# Substitutions in a minibinder against a CS domain

The target is the CS domain of cysteine and histidine-rich domain-containing protein 1 from Caenorhabditis elegans.

Target sequence: VSKFREDWFSSNGFVTINVYCRGALPETANIVSDGHTVRVSMKHGFGNASVDLDYDLWDEVIPEESRVVIGERKVEISLKQKHGTGWPRLK

Starting binder: LTIETRQTTEPDGTTETRYRATLENVTLFYNIIILPSGTPLTPSFIYYYPGADGDDEDEDEDDDEEEARIRAKMAVLEAELRRLIAAAQ

Backbone model:
């Protein structure tokens, strides 16, 4: 069961996942991908808690053109679609 | 514009090179991890800036202009970091 609410959408060749994790510490954040999976890790709770996000995606993405934006109330994961088509589901 | 670099090596041989680039109110992190086998993991850019998770309830055209300024700073940071990494190779 996910600890955090999340939603996702696609637009302009990107799939965006919003993870509503408050207080994520950007200095602890990491994102890695092989193009079919994306793993994001970070600490929150003033460094006392960790979150690991694992996505086995519906279709391929391009990690080099993807990005993460860390805000106070959420973490936004923007993944560049390799094929630019609408996804029927995230994974 | 400032760029800071930290490198660590774990006992198993895993290395992490973490770049922190800052331009005004925008910070960019980029973490290159190389496994003991020598295989690099593919990183993505990680951004942090004030207001990244949205503004108050009155989102209007001023928000679009601020967003454009943030994206321009992101582009500058990306370009400079890529130049630094390429020069180090």

All structures, and all gains or losses in binding, are computed rather than measured.

## Round 1: N31Q + I46Y

Binder N31, in strand 3, hydrogen-bonds to target N30 and the A29 backbone. Binder I46, in strand 4, rests against target A29, N30, I31, V68 and I70.

The pair is disfavored by the calculation, so the starting design remains the baseline. The variant cannot be placed reliably on the target. Two larger side chains may crowd this shared patch, but neither can be blamed individually.

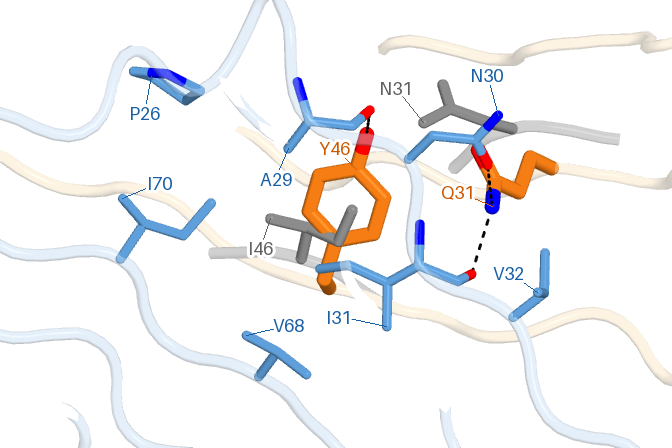
I46Y and N31Q with target P26, A29, N30, I31, V32, V68 and I70, showing old side chains in gray, new ones in orange and target residues in blue. Throughout, dashed lines are the polar contacts of just the one model drawn; the text follows the consensus of the predictions, so the two can differ.

## Round 2: N31Y + G54Y

Tyrosine replaces both binder N31, the partner of target A29 and N30, and loop residue G54, which only grazes target R73.

This variant comes out behind in the prediction. Binder Y31 lies against target N30 and V32 and hydrogen-bonds to the I31 backbone, while Y54 finds no stable partner. The binder shifts: its R18 loses bonds to the target backbone, and its L41 leaves target V32. Accommodating a ring at position 31 may cause this movement.

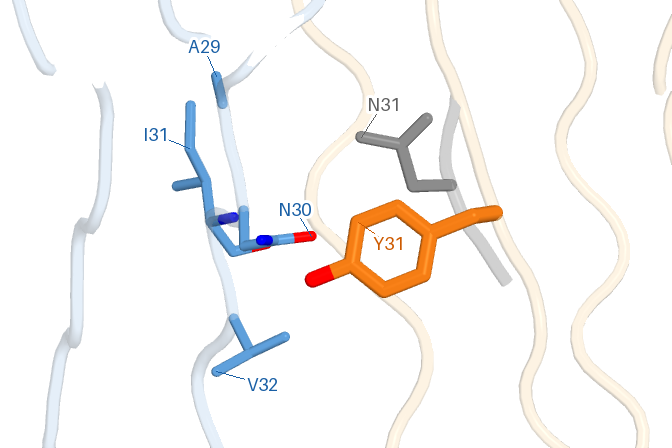
N31Y with target A29, N30, I31 and V32.

## Round 3: F29Y + I46T

Binder F29, in strand 3, covers target P26 and E27 and here gains a hydroxyl. Binder I46, against target I31, V68 and I70, becomes smaller and more polar.

Together they are expected to reduce affinity sharply, and no trustworthy arrangement of the complex emerges. Threonine plausibly covers the hydrophobic patch poorly, although this round does not separate its effect from that of F29Y.

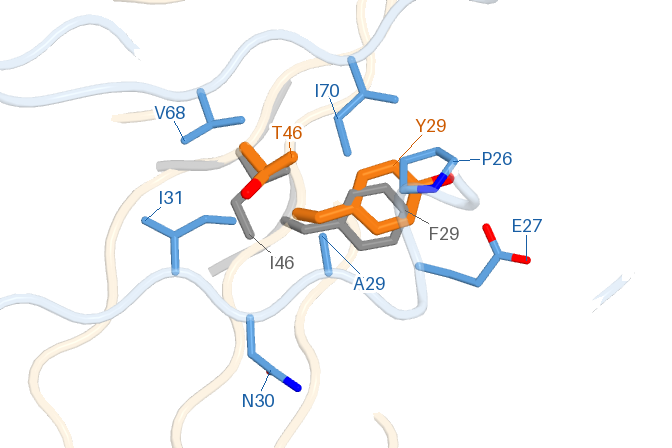
I46T and F29Y with target P26, E27, A29, N30, I31, V68 and I70.

## Round 4: I33S + Y49Q

Binder I33, in strand 3, lightly brushes target N30, while binder Y49 reaches target V69 from a loop.

The prediction is essentially unchanged, and the baseline stays. Binder S33 makes no lasting contact, but Q49 still meets target V69 and adds a backbone hydrogen bond with I70. Contacts elsewhere are both gained and lost. The ring at position 49 appears dispensable.

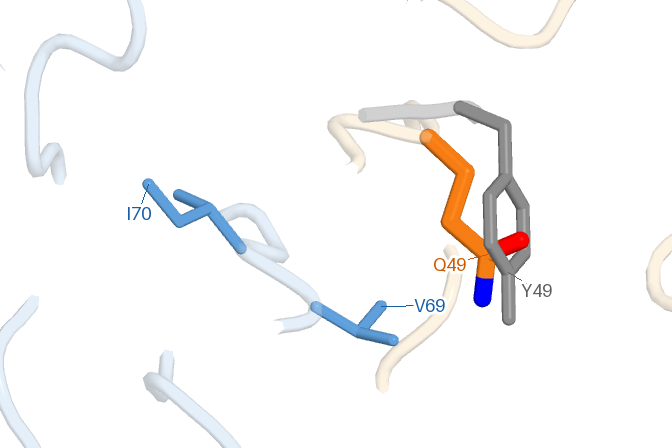
Y49Q with target V69 and I70.

## Round 5: R18N + S44L

Binder R18, in strand 2, hydrogen-bonds to the target backbone at E27 and A29. Binder S44, in a loop, touches target I31 and bonds to the P63 backbone.

The calculation favors this pair, and it becomes the baseline. Binder N18 loses hold of the target, but L44 nestles among target I31, P63, S66 and V68 and forms a backbone hydrogen bond with I31. Leucine probably fills a largely nonpolar hollow that serine leaves open, though it is not tested alone.

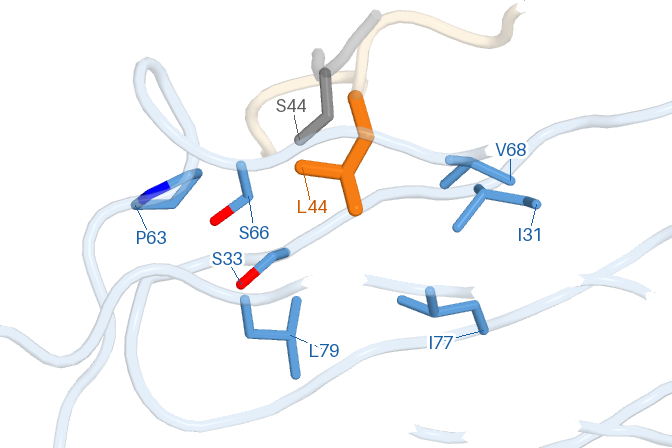
S44L with target I31, S33, P63, S66, V68, I77 and L79.

## Round 6: F29Y + L44P + I46R

Binder F29 contacts target P26 and E27, while binder L44 and I46 share the surface around target I31 and V68.

The variant falls far behind in the prediction, with no dependable model of its contacts. Chemistry suggests two problems. Proline has no backbone NH to donate to a neighboring strand, and arginine brings a charge onto a hydrophobic surface, where shedding water is costly.

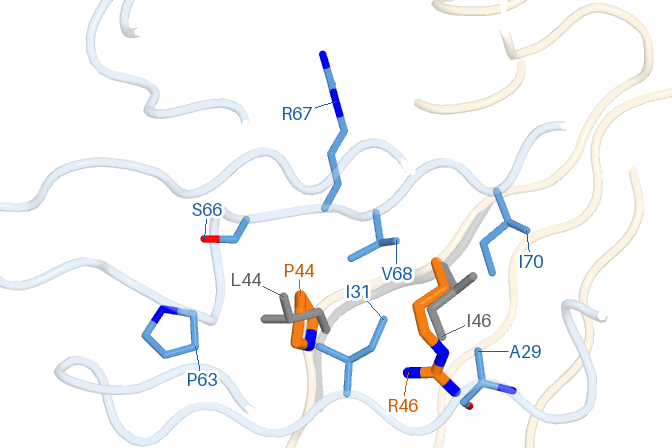
L44P and I46R with target A29, I31, P63, S66, R67, V68 and I70.

## Round 7: N18R + T42A + L44I

Binder N18 has no regular partner. In the binder's loop, T42 pairs its backbone with target S33 and touches P63, and L44 contacts target I31, P63, S66 and V68.

These substitutions are expected to reduce affinity and are dropped. Binder R18 recovers its backbone bonds, and A42 keeps the contacts of threonine. Binder I44 retains its backbone bond but trades packing against target I31 and V68 for R67. Isoleucine branches closer to the backbone than leucine and may fit the hollow less well.

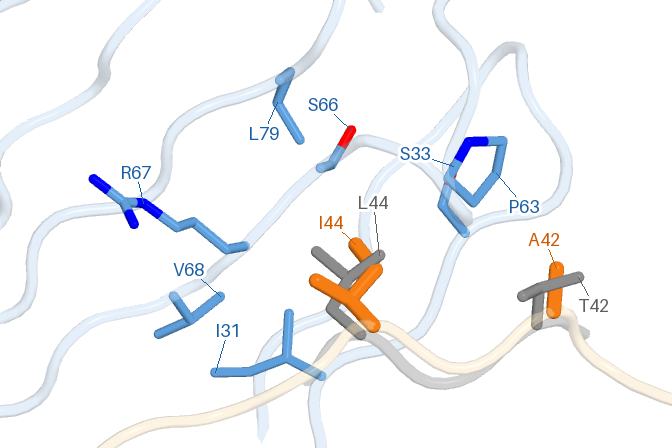
L44I and T42A with target I31, S33, P63, S66, R67, V68 and L79.

## Round 8: N18R + I33T + F45Q

In the baseline, binder N18 is unengaged, I33 leans on target N30, and loop residue F45 pairs its backbone with target V68.

The variant comes out level in the prediction and is not kept. Binder R18 bonds to the backbone of target E27, T33 draws away from target N30, and Q45 preserves the bond to target V68. Position 45 seems to work through its backbone, which would explain why such different side chains serve.

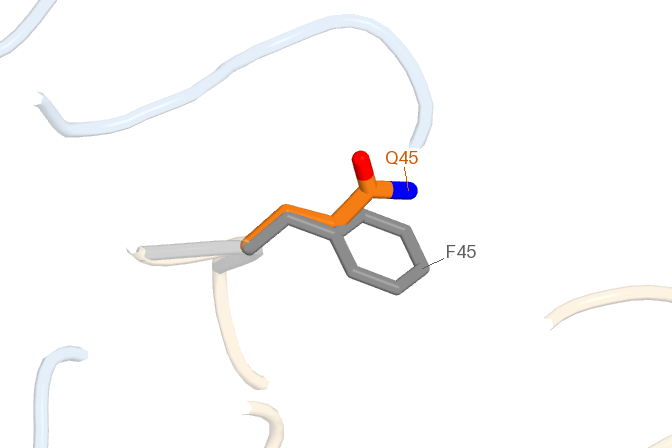
F45Q, with no target residue near enough to be drawn.

## Round 9: L44I + A52K + D53N

Binder L44 occupies the hollow by target I31 and V68. In a later binder loop, A52 skims target V69, I70 and G71, while D53 lies along target G71 to R73, bonding to the E72 and R73 backbone.

The calculation disfavors the combination. Binder K52 gains a salt bridge to target E76 and a backbone bond with E72, but N53 loses the hydrogen bonds of aspartate, and I44 misses target P63 and V68. Both isoleucine variants lose V68 and fare worse, which points to side-chain shape without proving it responsible.

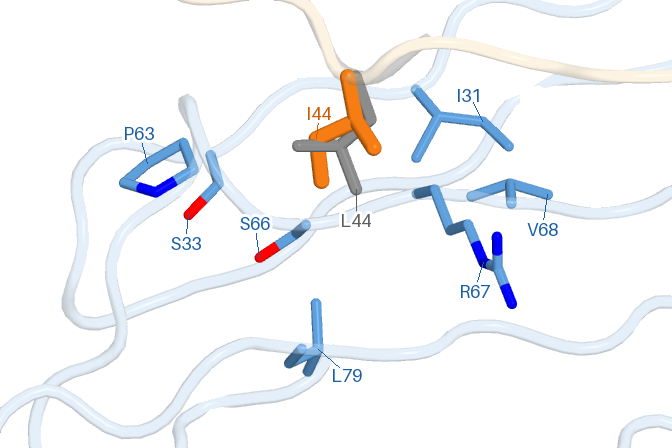
L44I with target I31, S33, P63, S66, R67, V68 and L79.

## Round 10: N18R + L28A + R71E

Neither binder N18 nor L28, in strand 3, holds a contact with the target. Binder R71, in the helix, sits near another positive charge, target R67.

The trio comes out slightly ahead in the prediction and is carried forward. Binder E71 forms a salt bridge with target R67, R18 bonds to the backbone of target E27, and A28 stays uninvolved. Turning repulsion into attraction is a plausible source of the gain, since earlier variants restoring R18 bring no improvement.

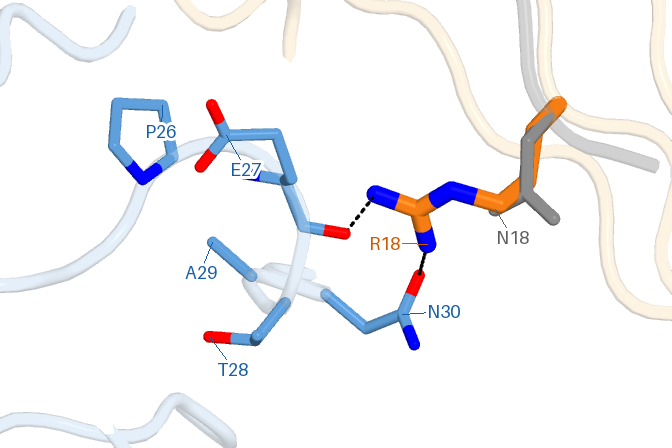
N18R with target P26, E27, T28, A29 and N30.

## Round 11: T42K + I46Y

Binder T42 bonds to target S33 and touches P63. Binder I46 covers target A29, I31, V68 and I70.

Predicted affinity hardly moves, so the baseline stands. Binder K42 keeps the same contacts. Binder Y46 retains the partners of isoleucine and adds hydrogen bonds to the target backbone at P26 and A29. These gains may be offset as binder L44 loses target V68 and binder Y48 loses target I70. Tyrosine can therefore fit here, suggesting that round 1 reflects N31Q or the different surrounding sequence.

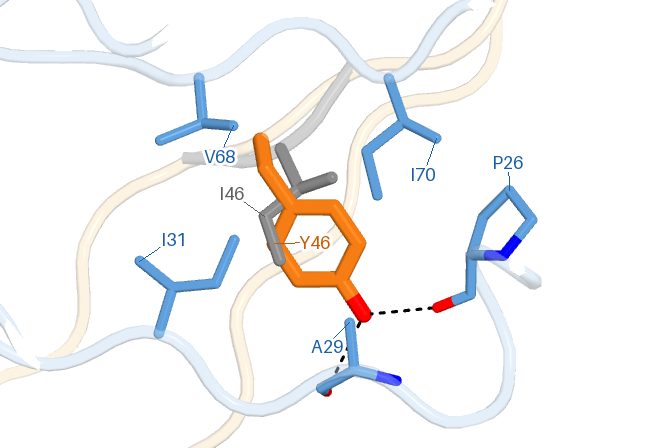
I46Y with target P26, A29, I31, V68 and I70.

## Round 12: L1Q + E24D

Binder L1 is at the amino terminus and E24 is in a loop. Neither makes a sustained contact with the target.

The pair is expected to enhance affinity and becomes the baseline. The new residues do not engage the target either, so the contacts leave this result unexplained.

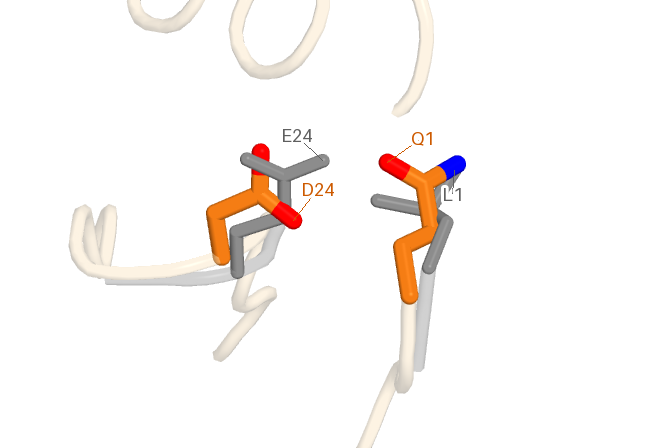
L1Q and E24D, with no target residue near enough to be drawn.

## Round 13: E16Q + T42F

In the current baseline, binder E16, in strand 2, hydrogen-bonds to target N30, and T42 pairs its backbone with target S33.

The calculation shows no clear preference, and neither substitution is kept. Binder Q16 only brushes target N30, and binder R20 loses its salt bridge to target E27, perhaps balanced by new contacts from binder R18. Like alanine and lysine before it, F42 preserves the backbone bond.

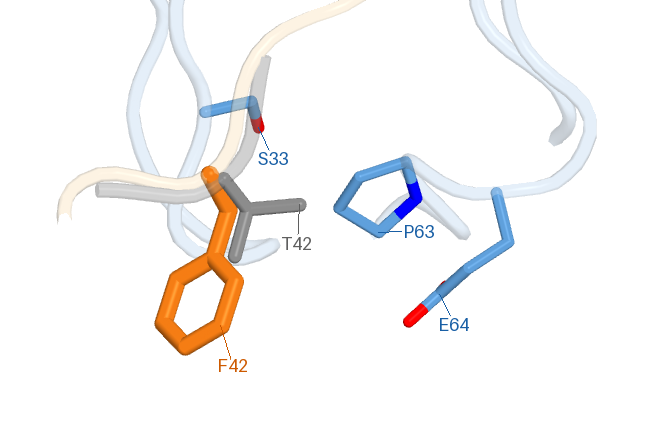
T42F with target S33, P63 and E64.

## Round 14: F29Y + D53N

Binder F29 rests on target P26 and E27. Binder D53 touches target G71, R73 and K74 and bonds to the E72 and R73 backbone.

Expected affinity is about the same, leaving the baseline in place. Binder Y29 keeps its packing and adds a hydrogen bond to target E27, while N53 bonds to the backbone of target K74 instead. Tolerance of F29Y here suggests that the large losses in rounds 3 and 6 come from the accompanying substitutions.

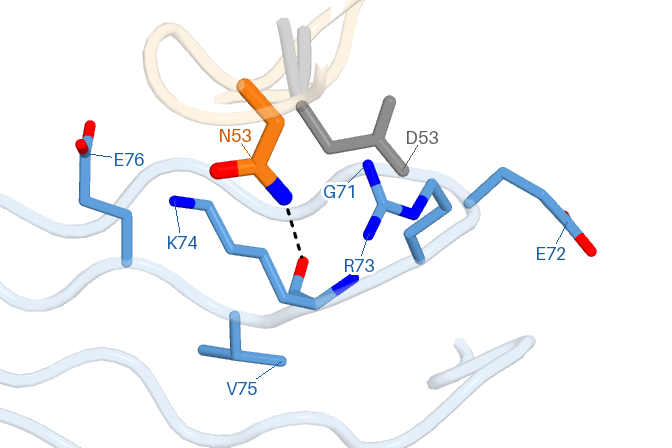
D53N with target G71, E72, R73, K74, V75 and E76.

## The resulting design and the target's preferences

The best design is the baseline from round 12, far ahead of the start in the prediction. It carries L1Q + E24D + L28A + S44L + R71E, with position 18 back at arginine.

Final binder: QTIETRQTTEPDGTTETRYRATLDNVTAFYNIIILPSGTPLTPLFIYYYPGADGDDEDEDEDDDEEEARIEAKMAVLEAELRRLIAAAQ

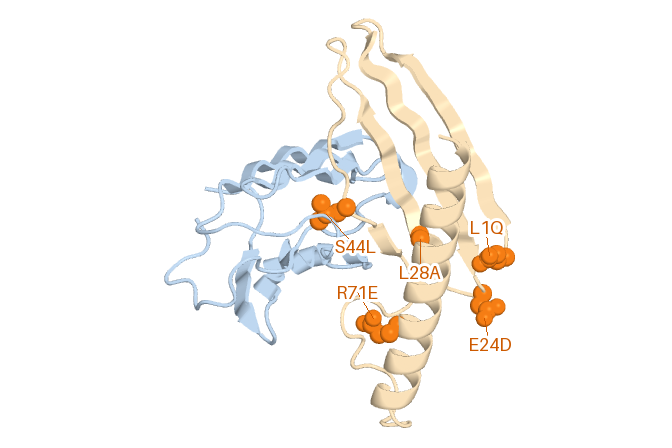
The final complex, with the target in pale blue, the binder in pale orange and side chains that differ from the start as orange spheres.

The predictions favor a binder that pairs its backbone with two target strands: binder positions 42 and 44 with target S33 and I31, and binder positions 45 and 47 with target V68 and I70. Positions 42 and 45 accept varied side chains. Position 44 does best with leucine among the residues tried, and position 46 suits a substantial hydrophobic side chain, isoleucine or, in one setting, tyrosine.

Around this core, the favored models keep aromatic binder residues 29 and 48 against target P26, binder N31 hydrogen-bonding near target A29 and N30, and aspartate or asparagine at binder 53 along the target's G71 to K74 stretch. Charges are complementary, with binder E71 facing target R67 and binder R20 facing target E27.

The calculation disfavors variants with proline or isoleucine at binder 44, threonine or arginine at 46, or glutamine or tyrosine at 31. Each is tested alongside other substitutions, so these cautions are inferences, but together they argue for preserving the hydrophobic core and its backbone pairing before adding contacts at the rim.